Designing an antibody Fv against a DUF4258 domain-containing protein

The target is a DUF4258 domain-containing protein from Phycisphaerae.

Target sequence (residues cited without a prefix): MNTNATRAHSTIRRCIEAERFRLSEHFAKRMDDRGLFWADVLAAIDAPTRFEPDGFDAASRARWIVEGPCADGAPIGIVCAIGRDDAGELTVFVTLYWER

Starting Fv (heavy chain H:, light chain L:, each numbered sequentially): VH: EVQLVESGPALVKPTQTLTLTCSFSGFSLSTDGVGVSWIRQPPGKALEWLALITYDDGKDYITYSSSLKTRLTISKDTSKSQVVLTMTNMDPVDTATYYCARTELGTPGAGNPFDLWGRGTLVTVSS VL: QPVLTQPPSASGTPGQRVTISCSGSSSNIDYLPISWYQQVPGTAPKLLIYGNSKRASGVPDRFSGSKSATSASLAISGLQSEDEADYYCAAFHSEGDLSAVFGGGTKLTVL

Predicted structure:
Amino acid sequence: MNTNATRAHSTIRRCIEAERFRLSEHFAKRMDDRGLFWADVLAAIDAPTRFEPDGFDAASRARWIVEGPCADGAPIGIVCAIGRDDAGELTVFVTLYWER
Amino acid sequence: EVQLVESGPALVKPTQTLTLTCSFSGFSLSTDGVGVSWIRQPPGKALEWLALITYDDGKDYITYSSSLKTRLTISKDTSKSQVVLTMTNMDPVDTATYYCARTELGTPGAGNPFDLWGRGTLVTVSS
Amino acid sequence: QPVLTQPPSASGTPGQRVTISCSGSSSNIDYLPISWYQQVPGTAPKLLIYGNSKRASGVPDRFSGSKSATSASLAISGLQSEDEADYYCAAFHSEGDLSAVFGGGTKLTVL
């Protein structure tokens, strides 16, 4: 990963540890539909096989694609958006998909 | 069926305020993931992005070209499916074809293309 | 604000491959997805390539895009007379507020 990707990855992890994140309604629905739990999302974030920039969302947050293995090893993709609010940095989990 | 059409005056005098309307159909600015940009092109010259209006989670977001920010105002009228651009203190160098374009902001892997353009409207600034 | 630099012109003969470059003013555009637009004289621009390398609907597969850390490239293989047009690259960027920038455009002549 290049310097920008390493910084974005660290920011997402810090946001998770600080509970400075939000799941969109769509993301939560996708988790339910696919039988995925938060631990699966964390597993993929902790050991990404792909981490690429994806422009910006409608709220001007920087969008990133994170692919990695969920807890049982199956590959999933996660779309995150990194932004800020009055309390500081915030990560929004936008959607997820199977990497097949 | 998805389209955007620009309308406004063909001729504006220096110092006057330009008001342009983008009328669109086949999509909504009341849903997440899309926006409308204004882009201009002086005759024989390059494209220049001017402004963007988007919508996310109950809130509108507006951004402007940094060099023109003090002269631009963008707004929308959701009930009419319109976006309006106002540009103050027009000058002959502002003579250009003005386009509105849909901006993609919600599709993973797409980046942020201008995926649909109006045909443009020529605005001439002359005394 | 970053500047996207394109050669002002390019040319080729029918059937050849032509490449148009798009270079960032800073050394690092690797994190900015690039899009490409075709503008036939007298018409509005049309999306060709988005997300660096994906073709828009209805765009022939002889158009392709690629991106490195410092530049993006549009390639047109099997050049045809109808490809004579201006070509623009673009990206959104954030230096505080979100904004977009276009390259200066490349006039492609088919000889």

Nothing here rests on measurement; all structures and outcomes are predictions.

Round 1. With H:L105->F and L:F92->S, engagement with the target likely fades sharply. In the baseline, H:L105 in CDR-H3 rests against D57 and A58 and hydrogen-bonds to R63 through its backbone, while L:F92 in CDR-L3 meets F56. The variant cannot be placed reliably. Losing an aromatic partner for F56 may contribute.

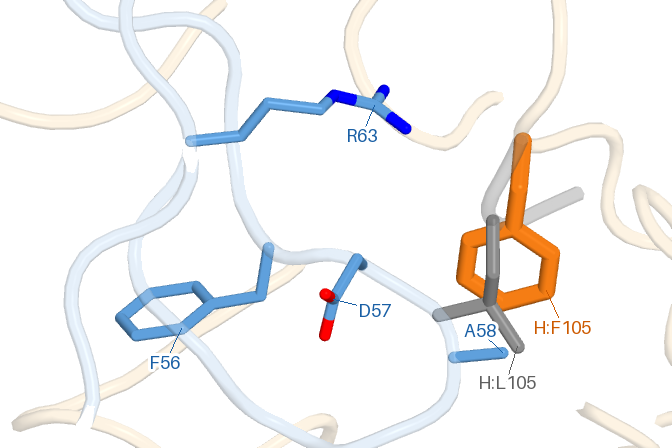
H:L105->F near F56, D57, A58 and R63, with the old side chain gray, the new one orange and target residues blue. The close-ups each come from a single predicted structure, whose polar contacts are dashed; the discussion ignores those that don't recur across predictions.

Round 2. When you put in H:L105->N and H:G106->Q, predicted affinity holds, and the baseline stays. Asparagine keeps the backbone bond to R63 but leaves D57 and A58; glutamine only grazes R63 and V94. H:D56 loses its salt bridge to R61, perhaps offset by H:P108 reaching I65 and L:L98 bonding to S60.

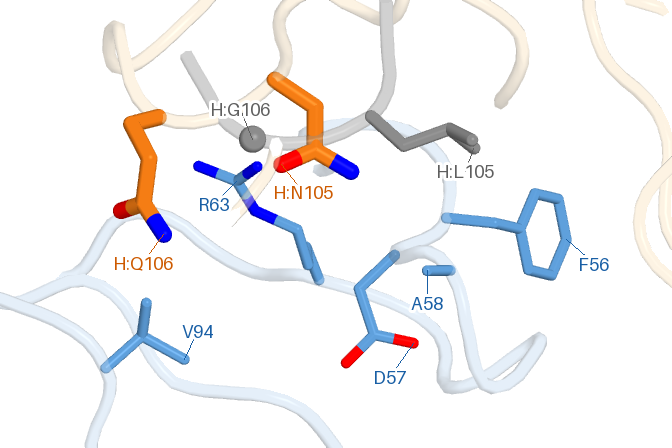
H:L105->N and H:G106->Q near D57, A58, R63 and V94.

Round 3. H:Y61->T and H:G111->I send predicted binding far below the baseline. H:Y61 in CDR-H2 covers A58 and A59, and the H:G111 backbone bonds to D54 and R63. No dependable pose emerges. Threonine may be too short to cover the alanines, or isoleucine may crowd the backbone bonds.

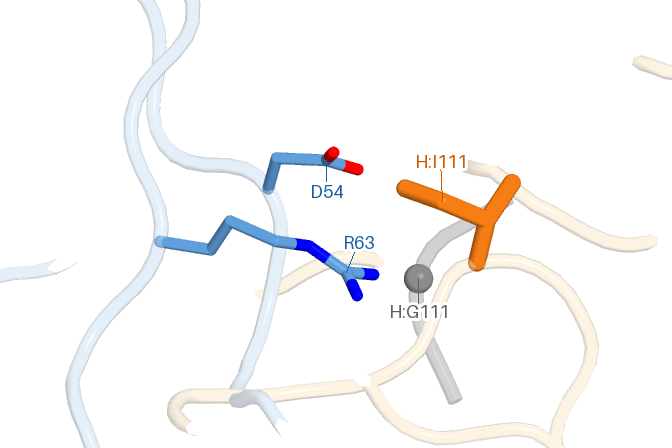
H:G111->I, laid onto the baseline pose, near D54 and R63.

Round 4. H:Y61->M, H:T107->Y and H:N112->W make a predicted regression. Methionine still covers A58 and A59, while tyrosine loses threonine's faint touch on D54 and R63. Tryptophan keeps the hydrogen bond to the F56 backbone but shifts its packing from F56 to D57 and A58. H:T54 lets go of A58, and H:D56 trades its R61 salt bridge for an unfavorable approach to D57, suggesting that added bulk unsettles CDR-H2.

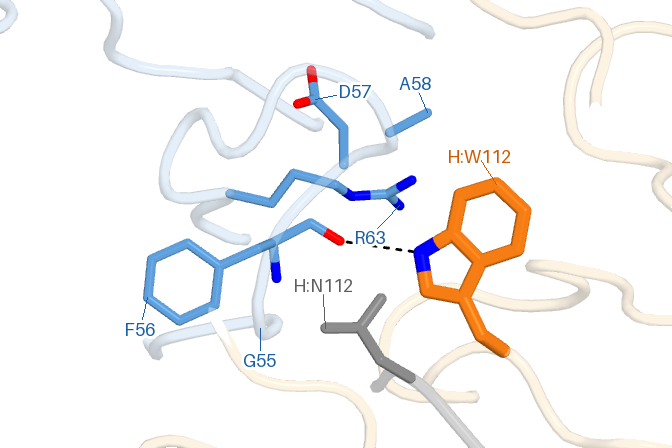
H:N112->W near F56, D57, A58 and R63.

Round 5. With H:D56->L and L:S94->A, engagement likely intensifies, and this becomes the baseline. Leucine keeps contact with A58 but gives up A59 and the R61 salt bridge; H:T54 also loses its hydrogen bond to A58. Alanine touches F56 as serine did. The contacts do not explain the gain, though nonpolar groups may be cheaper to bury against these hydrophobic partners.

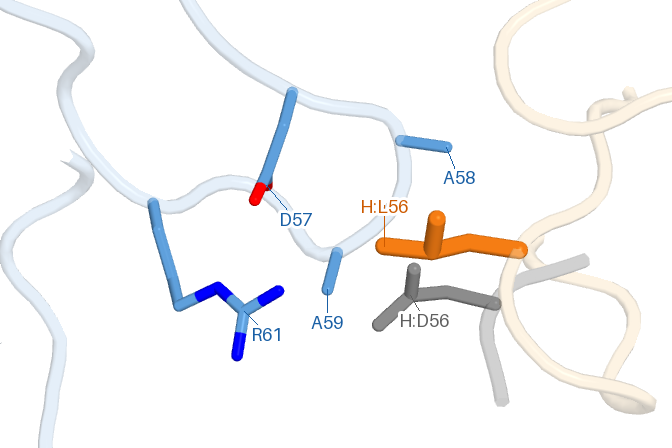
H:D56->L near D57, A58, A59 and R61.

Round 6. Put in H:T54->N and H:Y61->R, and predicted affinity falls steeply. Asparagine stays against A58, but arginine retains only A59, which H:L56 now also reaches. A flexible, charged side chain is plausibly a poor substitute for a ring lying over small nonpolar residues.

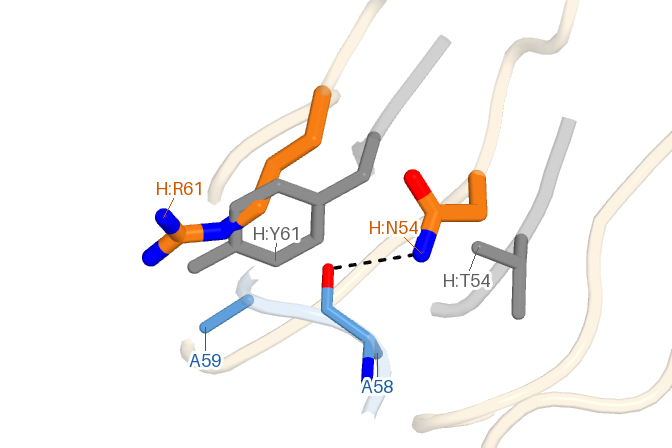
H:Y61->R and H:T54->N near A58 and A59.

Round 7. H:L105->F and L:H93->N bring predicted binding down against the baseline. Phenylalanine reproduces leucine's contacts with D57, A58 and R63, and asparagine brushes F56 as histidine did. Unchanged contacts leave the decline unexplained.

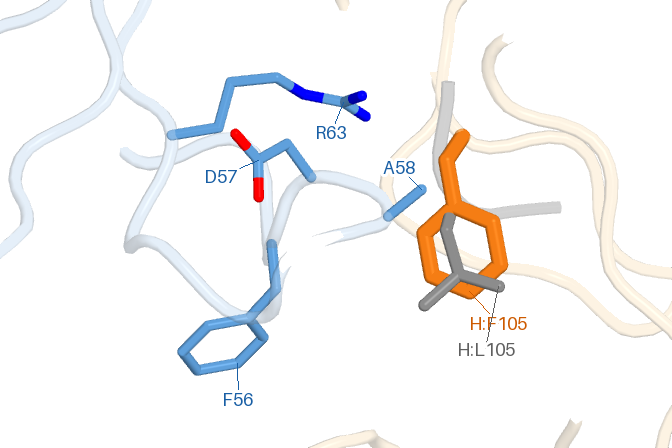
H:L105->F near F56, D57, A58 and R63.

Round 8. H:L105->K, H:N112->V and L:Y31->R amount to a computed step backward. Lysine gains a salt bridge to D54 but sits beside positive R63, without leucine's backbone bond. Valine loses the hydrogen bond to F56. In CDR-L1, arginine keeps tyrosine's contact with N4 and adds bonds to N4 and G55, but approaches R7. H:A110 releases D54, and L:L98 leaves F56 and S60. Repulsion and lost anchors seem to outweigh the additions.

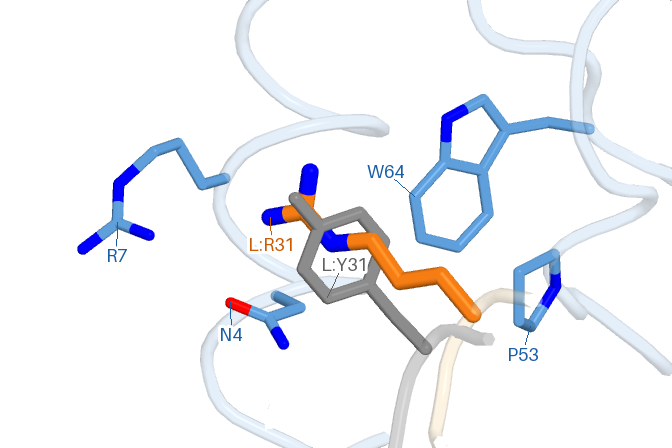
L:Y31->R near N4, R7, P53 and W64.

Round 9. With H:Y61->I and L:Y31->L, engagement likely weakens greatly. Aliphatic side chains replace the rings that meet A58 and A59 on the heavy side and N4 on the light side, and the pose becomes uncertain. Either swap could be responsible, although earlier replacements of H:Y61 also accompany losses.

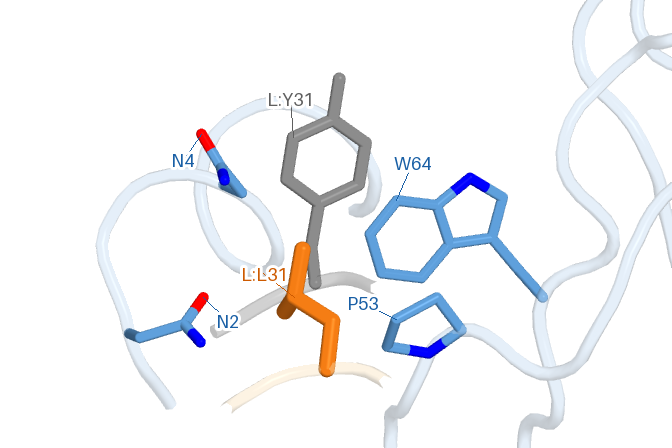
L:Y31->L near N2, N4, P53 and W64.

Round 10. Put in H:T107->S and L:Y31->V, and predicted affinity holds; neither is carried forward. Serine skims D54 and R63 like threonine, and valine maintains the contact with N4. L:31 apparently needs no ring, which points suspicion toward H:Y61->I in round 9.

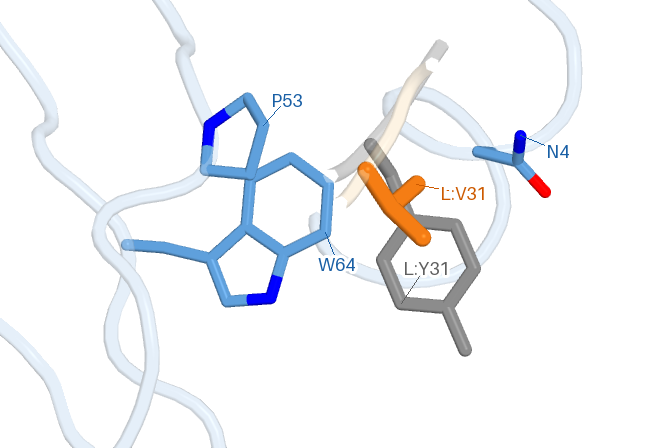
L:Y31->V near N4, P53 and W64.

Round 11. H:G111->A, L:N28->H and L:P33->I leave predicted binding far below the baseline. L:N28 is marginal, just brushing N4, but H:G111 bonds to D54 and R63, and L:P33 lies against D54 and G55. No trustworthy pose remains. Glycine and proline have unusual backbone preferences, so replacing either may reshape the loops around D54.

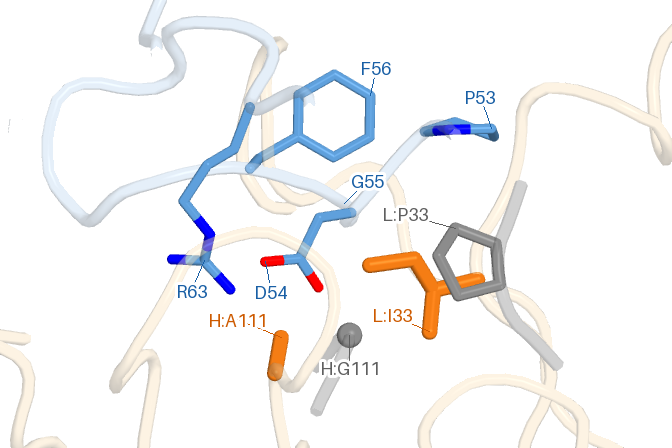
L:P33->I and H:G111->A, laid onto the baseline pose, near D54, G55 and R63.

Round 12. H:A110->R, L:I34->V and L:L98->M yield a predicted improvement, and all three enter the baseline. Arginine preserves the backbone bond to D54, L:34 has no lasting target contact before or after, and methionine meets F56 and S60 as leucine did. The contacts reveal no cause; methionine's flexibility might allow a closer fit.

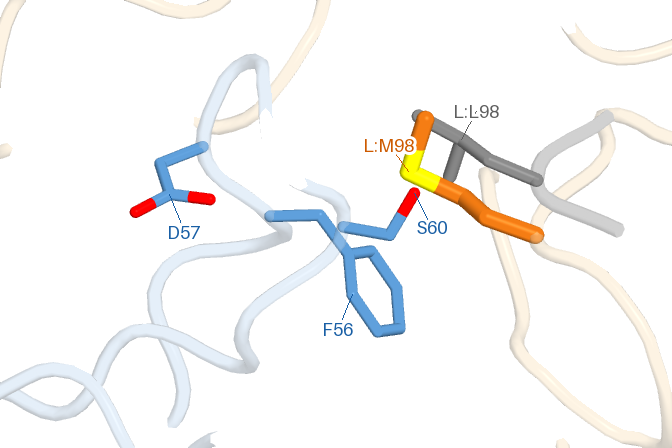
L:L98->M near F56, D57 and S60.

Round 13. With H:Y61->W and H:L105->K, engagement likely drops sharply. Both original residues touch A58, and the variant has no reliable placement. Tryptophan may be too large for tyrosine's site, or lysine may again meet repulsion from R63.

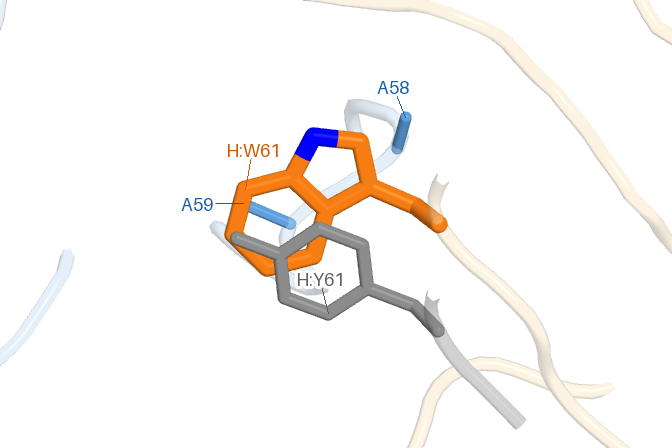
H:Y61->W near A58 and A59.

Round 14. When you put in H:G109->L and L:P33->L, predicted affinity falls. H:L109 keeps its backbone bond to D54 and reaches I65 and Y97. However, L:L33 retains only P53 and D54, losing G55; H:R110 and H:G111 release D54; and L:Y31 leaves W64. Extra hydrophobic contact apparently cannot repay the weakened grip on D54.

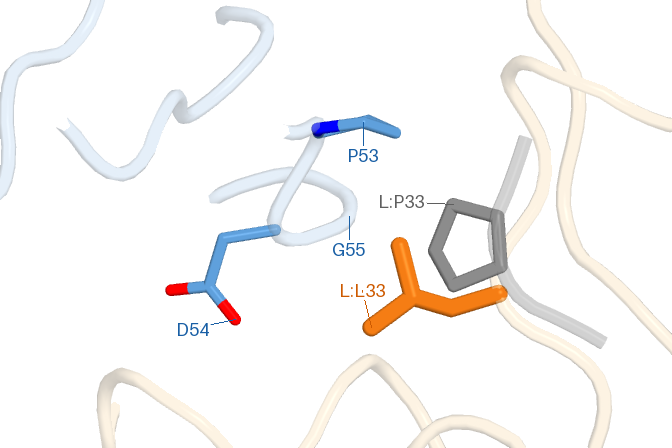
L:P33->L near P53, D54 and G55.

Round 15. H:L56->H and L:L32->F leave predicted binding flat, so the baseline stands. Histidine touches A59 as well as A58, while phenylalanine exchanges leucine's contact with F56 for G55. H:L52 and H:L105 pick up F56 as L:A94 loses it, and H:Y61 leaves A58. The changes appear to cancel.

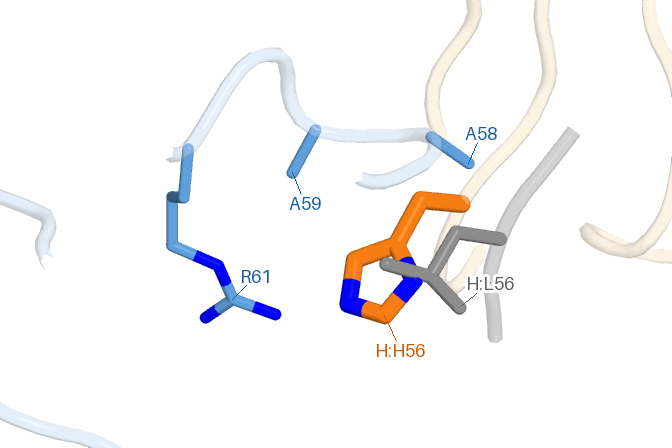
H:L56->H near A58, A59 and R61.

Round 16. H:L105->W and H:N112->Y produce a large predicted regression. Leucine's contacts with D57, A58 and R63 and asparagine's bond to the F56 backbone give way to an unresolved pose. Two large rings probably overfill the space between CDR-H3 and the target.

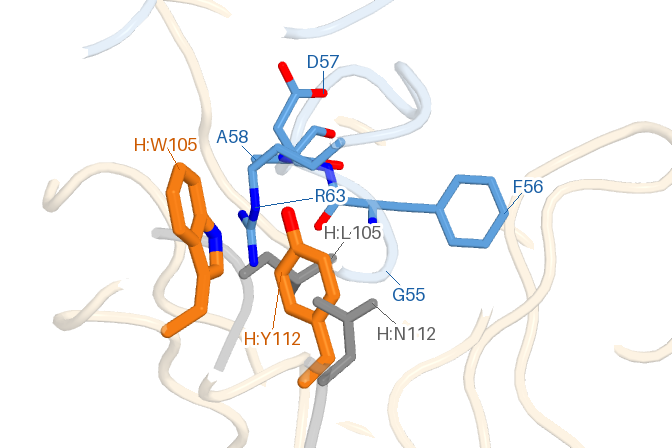
H:L105->W and H:N112->Y, laid onto the baseline pose, near F56, D57, A58 and R63.

Round 17. With H:E104->D and H:T107->N, engagement likely strengthens, and both are kept. H:104 makes no persistent target contact in either form, and asparagine grazes R63 as threonine did. Direct contacts cannot account for the gain; an effect on CDR-H3 shape is possible.

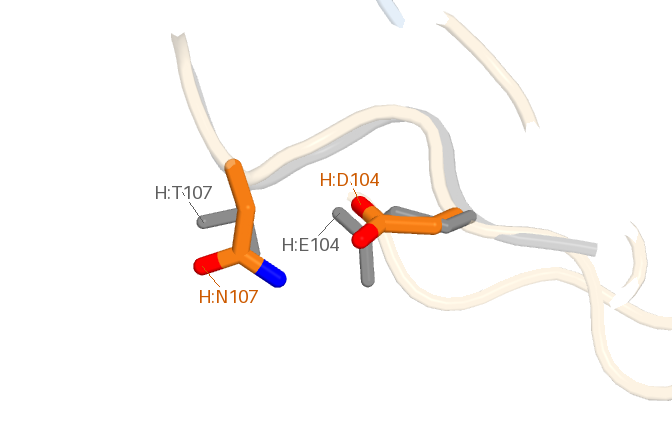
H:T107->N and H:E104->D, with no target residue close enough to draw.

The round 17 design is the best overall, with a confidently modelled interface and predicted binding far above the start. It carries H:D56->L, H:E104->D, H:T107->N, H:A110->R, L:I34->V, L:S94->A and L:L98->M.

Final sequence: VH: EVQLVESGPALVKPTQTLTLTCSFSGFSLSTDGVGVSWIRQPPGKALEWLALITYLDGKDYITYSSSLKTRLTISKDTSKSQVVLTMTNMDPVDTATYYCARTDLGNPGRGNPFDLWGRGTLVTVSS VL: QPVLTQPPSASGTPGQRVTISCSGSSSNIDYLPVSWYQQVPGTAPKLLIYGNSKRASGVPDRFSGSKSATSASLAISGLQSEDEADYYCAAFHAEGDMSAVFGGGTKLTVL

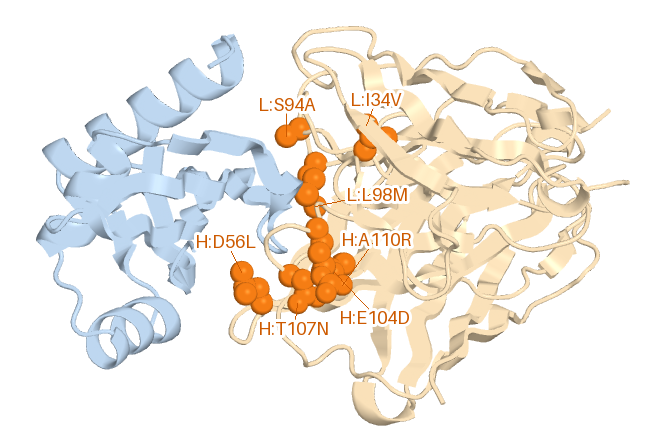
The final complex, with the target pale blue, the binder pale orange and side chains that differ from the start as orange spheres.

What does this target want? Because swaps always come in groups, preferences at single positions are inferences. The predictions favor a binder that grips P53 through S60, together with R63. The backbone of H:109 to H:111 holds D54, and H:G111 also bonds to R63, favoring glycine at H:109 and H:111, with L:P33 alongside; H:110 accepts arginine. F56 suits nonpolar neighbors, namely L:L32, L:F92, L:A94 and L:M98, with H:N112 bonding to its backbone.

Over A58 and A59, the predictions favor tyrosine at H:61, where every replacement accompanies a loss, supported by H:T54 and an uncharged residue at H:56. H:105 suits leucine and tolerates asparagine, while L:31 can meet N4 with tyrosine or valine. They disfavor large rings at H:105 and H:112, positive charges brought up against R63 or R7, and new contacts that cost the backbone bonds to D54.